A binder at this site has to cover a small hydrophobic patch while accommodating the charges around it: one helix mixes isoleucines and an alanine with basic and polar side chains, and another carries acidic ones. The target was a helix-turn-helix domain protein from Tepidanaerobacter, possibly just one domain of it, and the binder was an antibody Fv.

Target sequence: MNIGHRIKQIRIAKGLQGIQLAEKVGITNVYLSYLENGTKIPSIETLQKICDALGITLSEFFMDENANLPPEYQELIENVKVLSPKQLELLNEFLKTLRQ

Starting design: VH: QVQLVQSGAEVKKPGASVKVSCKAFGYIYPRSRIHWVRQAPGQGLEWVGWIRFYNGETNYAQKFQGRVTMTRDTSISTAYMELSRLRSDDTAVYYCARAYPPFENLNIWGQGTMVTVSS VL: DIQMTQSPSSVSASVGDRVTIACRASESSNKPANWYQQRPGKAPQLLIYADEFLQSGVPSRFSGSGSGTDFTLTINSLQPEDFATYYCQQQNDYTATFGGGTKLEIK

Backbone model:
Amino acid sequence: MNIGHRIKQIRIAKGLQGIQLAEKVGITNVYLSYLENGTKIPSIETLQKICDALGITLSEFFMDENANLPPEYQELIENVKVLSPKQLELLNEFLKTLRQ
Amino acid sequence: QVQLVQSGAEVKKPGASVKVSCKAFGYIYPRSRIHWVRQAPGQGLEWVGWIRFYNGETNYAQKFQGRVTMTRDTSISTAYMELSRLRSDDTAVYYCARAYPPFENLNIWGQGTMVTVSS
Amino acid sequence: DIQMTQSPSSVSASVGDRVTIACRASESSNKPANWYQQRPGKAPQLLIYADEFLQSGVPSRFSGSGSGTDFTLTINSLQPEDFATYYCQQQNDYTATFGGGTKLEIK
């Protein structure tokens, strides 16, 4: 899975034009285009903002099989999979604090 | 892998009610919607409605408003569709199908339940 | 509710042919379409989602597109296993309206 391709797929599924998503995220349409075509890879913070704008959670963004994710994202997903339900809840609470 | 298994065929008289079950085997993401789609013999697919699994929120096609009730029991991973005041033109195969974020497409379908309404 | 008008209602074609199926939404929206394949006696299966994206395991001879109210499914180089009925469905937040279906028959 290419992260930028996934952003584009979900954006189209939500019926958003690139410029509309870029405005909701607070980035330029040109930058979003670079993310979607794979020229640039978003930070976790930027990806979270994109997910918020798409009305999904970060975990929902990755709910497909993850065989083609960049290595750093694959490692994150595998680490999250070993968490207990309580540990995952605490991680989600921490991530929410980063959205301020 | 998630599988949806539906209850068996039903034969009903006009004016009766029918309740079809759809049990999920495997993990069902709580924010999933379970859709009900029917198909009369030789006809196309007709959307009946959906229920969101974790909170029970529903939305019904206008045609079925007032006659259909969708429920779920999260403890046994099962969704239900009840159709009342049956008519002969309610004869159809009733499918359940799962959708969930981010795409909300119907990517997993049950095997279907034949409901026959005859006098 | 949005109405989806699908055409043709049936088509007869030979193996190797290119087939195009059209679907039109009754109202303009920015929402994409999904496409489903149903073989005789079987439940429908997701084929294409969000206008143009292939579901996992779907051969590349299938493609889709959409713009405004007009959506298409194309099969390049028809194979024997492709004869089935095809349904479009407009993706929106509240409903899942299907087109009337296109039965694809092989000569």

Every structure and every effect on binding described here was predicted by computer, not measured. Numbering is sequential along each chain and follows no antibody scheme. Binder residues are marked VH or VL.

In the starting design, the first baseline, CDR-H3 covered the hydrophobic patch, with VH P102 against target I10 and I56 and VH F103 against target Q9, I10 and A13. Target E60 took a hydrogen bond from VH Y29, formed a salt bridge with VH R31 and lay against VH P101. The light chain followed the basic helix, where VL F53 rested on target Q9 and I12.

The first variant, VH F103N/VL F53W, was computed to be strongly unfavorable. It put a small polar amide on the hydrophobic patch and a bulkier ring beside target Q9 and I12. No reliable pose emerged, so the new contacts could not be read. Loss of nonpolar cover over target I10 and A13 was a plausible cause, but the tryptophan may also have contributed.

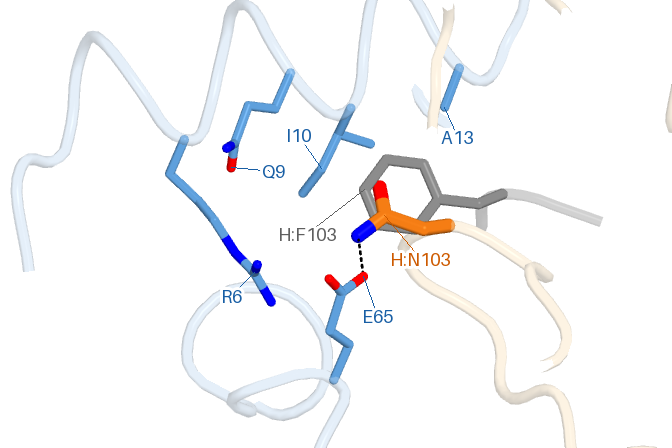
VH F103N near target R6, Q9, I10, A13 and E65, with the old side chain in gray, the new one in orange and target residues in blue. Here and below, any dashes link polar atoms that lie close in one sampled model; a bond that most other predictions lack is treated as absent in the text.

With VH P102S/F103H/VL P32R, predicted affinity was far lower. All three original residues had touched the nonpolar surface made by target I10, A13 and I56, and all three replacements were more polar. Removing two prolines may also have loosened the loops. The binder could not be placed with confidence, and no single change could be blamed.

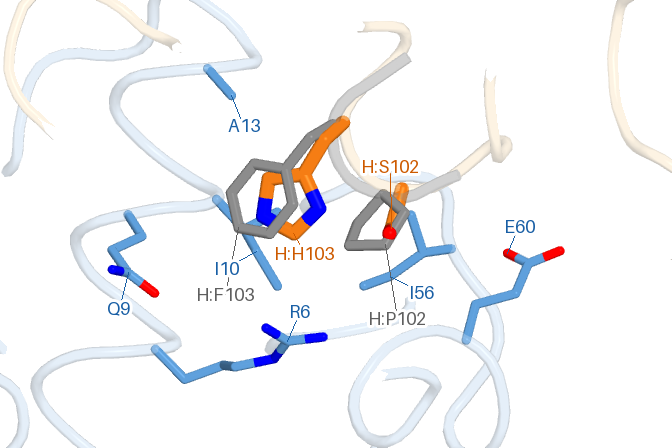
VH P102S/F103H laid onto the earlier design's pose, with target R6, Q9, I10, A13, I56 and E60.

VH P101V alone left computed binding about where it was. Valine lay against target E60, as proline had. Nearby, VH Y100 gained hydrogen bonds to target R6 and the backbone of target M63, and VH R98 gained one to the backbone of target E65, while VH P102 came away from target I56. The rearrangement brought no net benefit, and the baseline stayed.

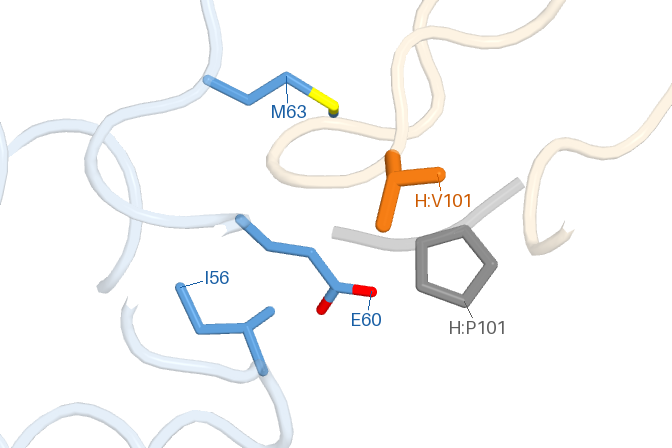
VH P101V beside target I56, E60 and M63.

The modelled interaction got weaker with VH F103Q/VL N30S. The phenylalanine had covered target I10 and A13, and the asparagine had rested on target G15. The variant's pose was too uncertain to show what replaced those contacts. A polar residue at VH 103 had again accompanied a loss, which suggested a need for hydrocarbon there, although that position had not been changed alone.

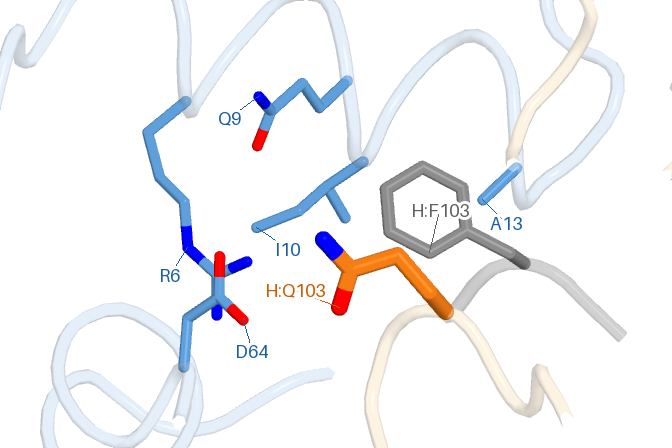
VH F103Q with target R6, Q9, I10, A13 and D64.

VH Y29S/P101V/F103L made little difference to predicted affinity and was not kept. Leucine met target Q9, I10 and A13 just as phenylalanine had, so the patch did not appear to require an aromatic ring. Serine lost the tyrosine's hydrogen bond to target E60 and its packing against target M63, while valine stayed on E60. In the shifted pose, a salt bridge from VH R98 to target E65 and a hydrogen bond from VH Y100 to target R6 may have offset those losses.

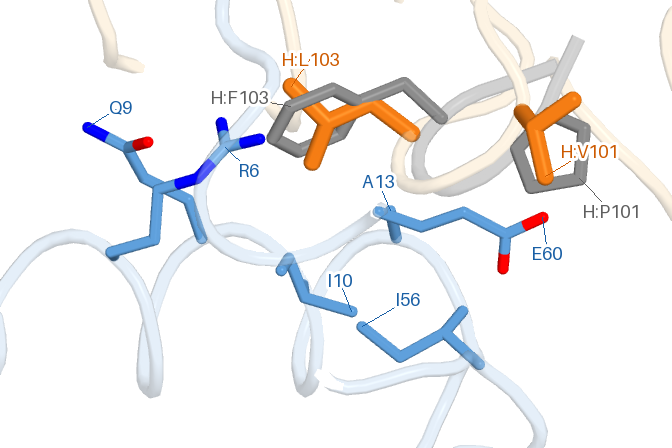
VH P101V/F103L among target R6, Q9, I10, A13, I56 and E60.

Computed binding went up with VL Y49F. This framework tyrosine had only grazed target Q9, whereas phenylalanine packed against it as the pose shifted. The two differ by a hydroxyl, and removing it probably let the ring settle closer without burying a polar group. This variant became the baseline.

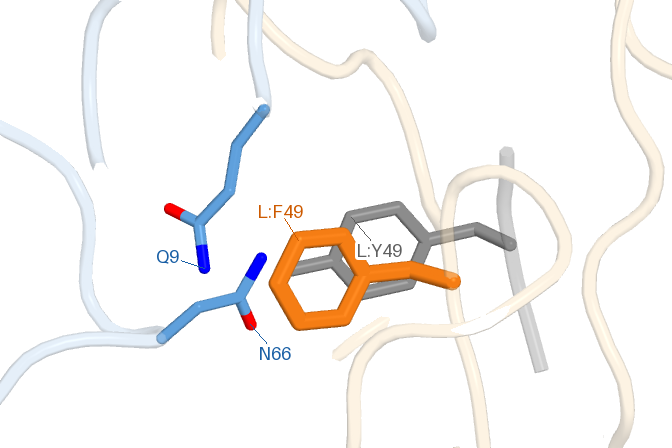
VL Y49F next to target Q9 and N66.

VH R31K/P101V/F103I was computed to be favorable. Lysine preserved the salt bridge to target E60, and valine only brushed target E60 and M63. Isoleucine kept the nonpolar contacts with target I10 and A13 but gave up those the ring had made with target R6 and Q9. The pose moved, VL A50 left target A13, and the hydrogen bonds from VH R98 and Y100 seen with VH P101V alone returned. Since that change had been neutral by itself, the gain could not be assigned to one residue. All three were carried forward.

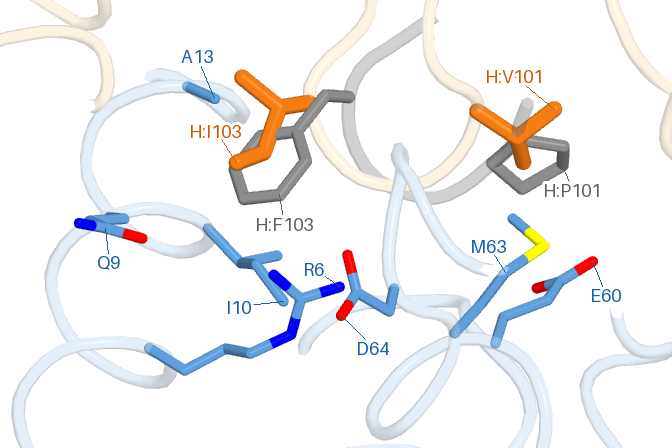
VH P101V/F103I with target R6, Q9, I10, A13, E60, M63 and D64.

Predicted affinity was lower for VH Y29F/VL Q91W. Phenylalanine still lay against target E60 and M63, but it had no hydroxyl to offer the carboxylate and no longer reached target P71. Neither residue at VL 91 made a consistent target contact. The missing hydrogen bond was the simplest explanation, though an indirect effect of the large tryptophan could not be excluded.

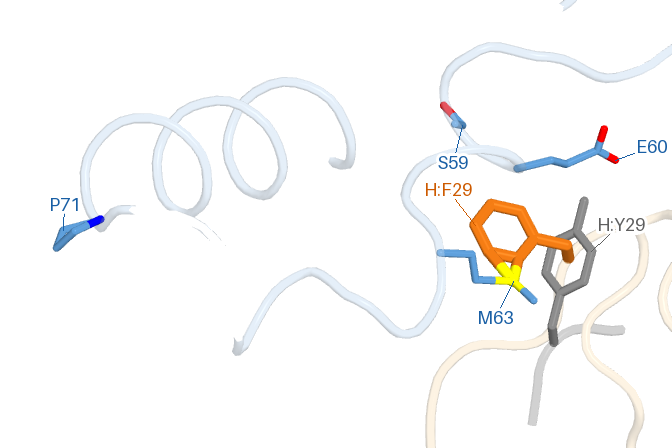
VH Y29F beside target S59, E60, M63 and P71.

For VH Y29S/VL N30G, computed binding went down sharply. Serine scarcely reached target E60 and M63, and glycine kept only a trace of the contact with target G15. The pose shifted, breaking the VH R98 hydrogen bond to the target E65 backbone and a salt bridge between VL E52 and target K8. VH Y29S had been tolerated earlier in other company, so the large loss may have come from the glycine or from trimming both chains' contacts at once.

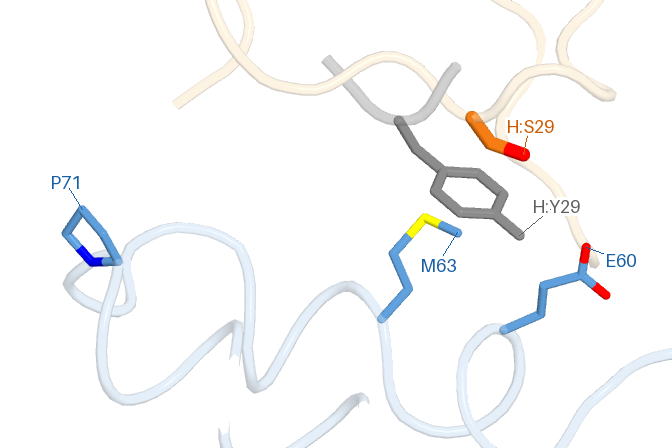
VH Y29S with target E60, M63 and P71.

VH I103L/VL F53Q made the modelled interaction much weaker. The isoleucine had covered target I10 and A13, and the phenylalanine by now spanned target H5, K8, Q9 and I12. The variant gave no dependable pose. Because leucine had been accommodated at VH 103 before, suspicion fell mainly on the glutamine, a flexible polar substitute for a broad, flat ring.

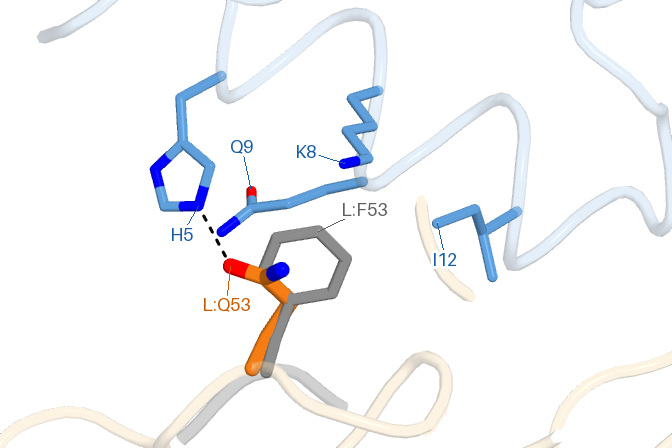
VL F53Q alongside target H5, K8, Q9 and I12.

The combination VH Y29L/VL K31Y/D51I was computed to be unfavorable. The light chain gained contacts where it had been only loosely engaged: tyrosine lay on target K14 and G15, isoleucine met target I12, and VL N30 hydrogen-bonded to target Q17. Leucine at VH 29, however, kept only target M63 and lost the hydrogen bond to target E60, and VH R98 lost its bond to the target E65 backbone. The losses on the acidic side apparently outweighed the added packing.

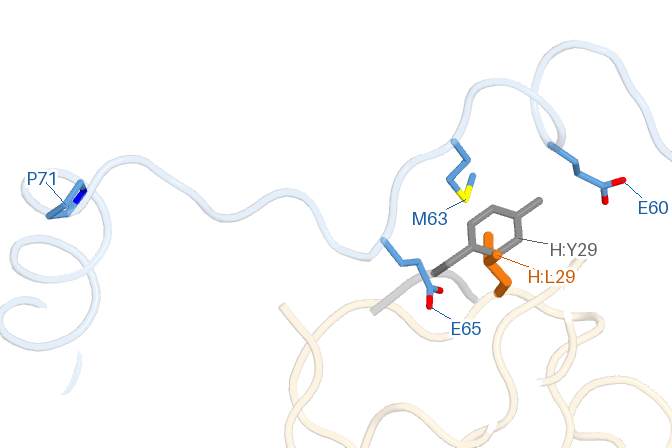
VH Y29L near target E60, M63, E65 and P71.

Predicted affinity was higher with VH Y100R/VL D51N. The tyrosine had spread across target R6, M63, D64 and E65, and arginine exchanged those contacts for a salt bridge to D64. Asparagine, like the aspartate before it, only skimmed target I12. As the pose shifted, VL N30 gained a hydrogen bond to target Q17 and VH R98 lost its backbone bond. Both changes made the binder more positive, and pairing with the acidic stretch was a likely benefit, but their effects were not separated. Both entered the baseline.

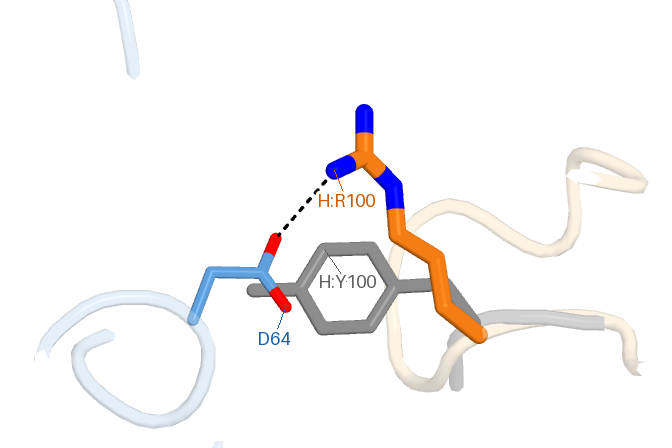
VH Y100R and target D64, with the old binder laid onto the new pose.

VL F49Y/N51V/F53H brought a large drop in computed binding. The restored tyrosine still packed against target Q9, and valine remained at the fringe of target I12. Histidine held on to target Q9 in a shifted pose but lost the phenylalanine's contacts with target H5 and K8. That narrower coverage probably mattered, and reversing the earlier change at VL 49 may have added to the cost.

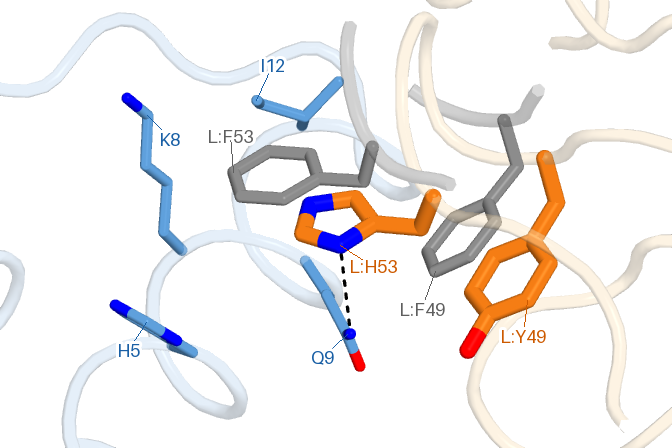
VL F49Y/F53H with target H5, K8, Q9 and I12.

With VH Y27W, the modelled interaction was essentially unchanged. Tyrosine had made only glancing contact with target L69, and tryptophan found no lasting partner as the pose moved. The position seemed too peripheral for a larger ring to help, and the baseline kept its tyrosine.

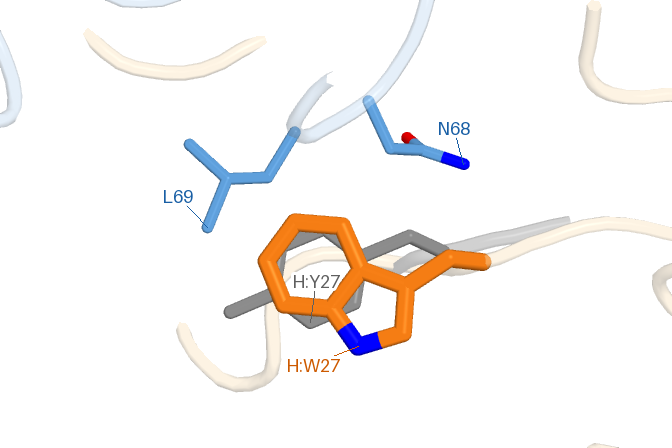
VH Y27W near target N68 and L69.

The single change VL F53L gave a much lower predicted affinity. Leucine touched target Q9 but not H5 or K8, the pose shifted, and the neighboring salt bridge from VL E52 to target K8 disappeared. Hydrophobicity alone was evidently insufficient here. A phenyl ring probably supplied the reach and flat face needed to lie along the helix, and may have helped hold the lysine near its acidic partner.

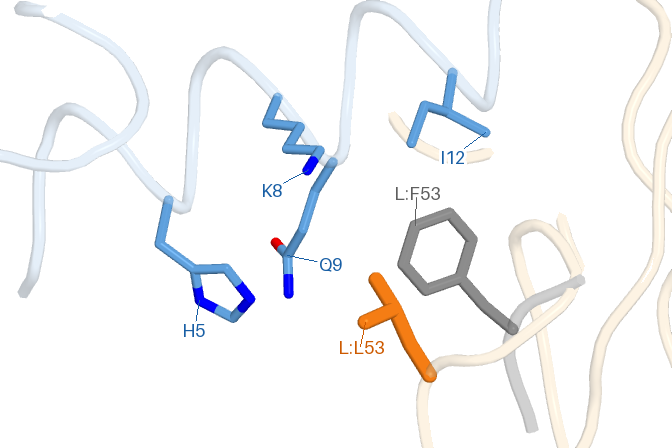
VL F53L beside target H5, K8, Q9 and I12.

Computed binding went down for VH R100N/VL A50L. The short, neutral asparagine lost the salt bridge to target D64 and made no regular contact in its place. Leucine extended the alanine's contact with target I12 to Q9 and A13, but the pose shifted and VL P32 came off target A13. The result fitted a useful role for the arginine's charge, although crowding by leucine could also have contributed.

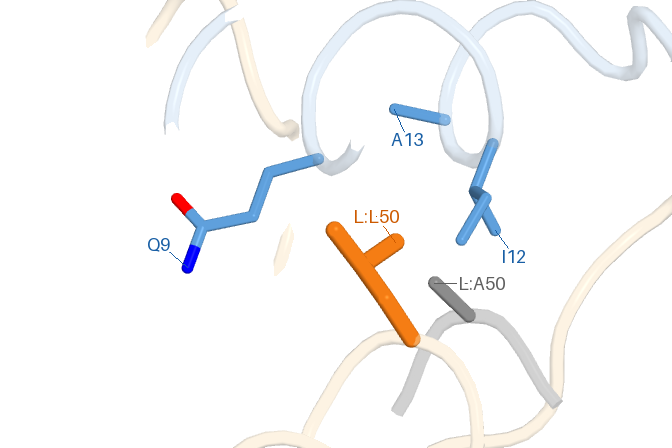
VL A50L with target Q9, I12 and A13.

VH Y27D/VL K31A/F53Y was computed to be roughly neutral and was not adopted. The first two changes removed only marginal contacts, with target L69 and with target K14 and G15 respectively. Tyrosine at VL 53 lost target H5 but, unlike leucine or histidine, stayed on both K8 and Q9. A six-membered ring thus seemed acceptable with a hydroxyl, though a new salt bridge from VH R98 to target E65 and a hydrogen bond from VL Q91 to the target A13 backbone may have masked a cost.

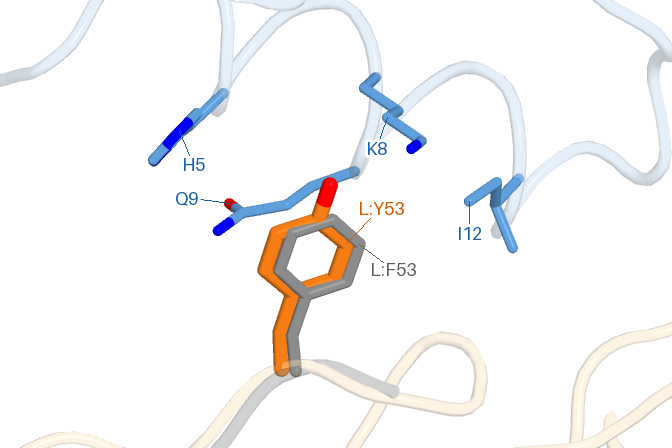
VL F53Y alongside target H5, K8, Q9 and I12.

The best design overall was the baseline carrying VH R31K/Y100R/P101V/F103I and VL Y49F/D51N. Its predicted affinity was far higher than that of the starting design, and its interface was modelled with moderate confidence.

Final design: VH: QVQLVQSGAEVKKPGASVKVSCKAFGYIYPKSRIHWVRQAPGQGLEWVGWIRFYNGETNYAQKFQGRVTMTRDTSISTAYMELSRLRSDDTAVYYCARARVPIENLNIWGQGTMVTVSS VL: DIQMTQSPSSVSASVGDRVTIACRASESSNKPANWYQQRPGKAPQLLIFANEFLQSGVPSRFSGSGSGTDFTLTINSLQPEDFATYYCQQQNDYTATFGGGTKLEIK

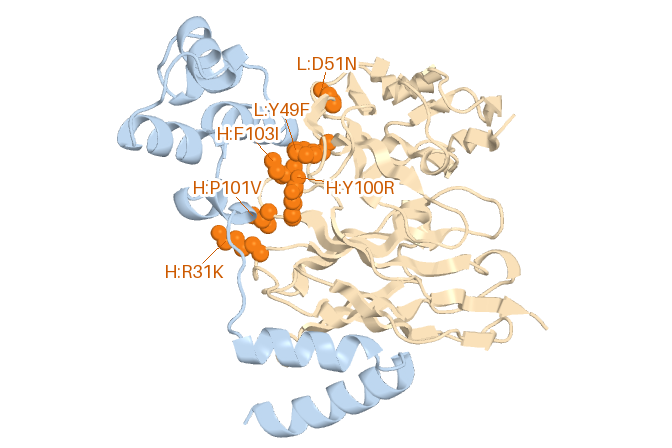
The whole final complex, with the target in pale blue, the binder in pale orange and side chains that differ from the start as orange spheres.

The predictions favored a nonpolar center, with VH P102 on target I10 and I56 and a hydrophobic side chain at VH 103 over target I10 and A13. Isoleucine filled that role in the best design, and phenylalanine and leucine had also fitted. On the acidic side they favored a hydrogen-bond donor and positive charges: VH Y29 and K31 around target E60, and VH R100 opposite target D64. Along the basic helix they favored phenylalanine at VL 49 against target Q9, and phenylalanine or possibly tyrosine at VL 53 across target K8 and Q9, beside the VL E52 salt bridge.

The two light-chain phenylalanines had the most direct support, since single changes tested them, while the other preferences were inferred from combinations and contacts. The predictions argued against polar residues at VH 103, smaller or nonaromatic residues at VL 53 and, in most settings, giving up the tyrosine at VH 29. Variants that added bulk at the edge of the site brought no computed gain.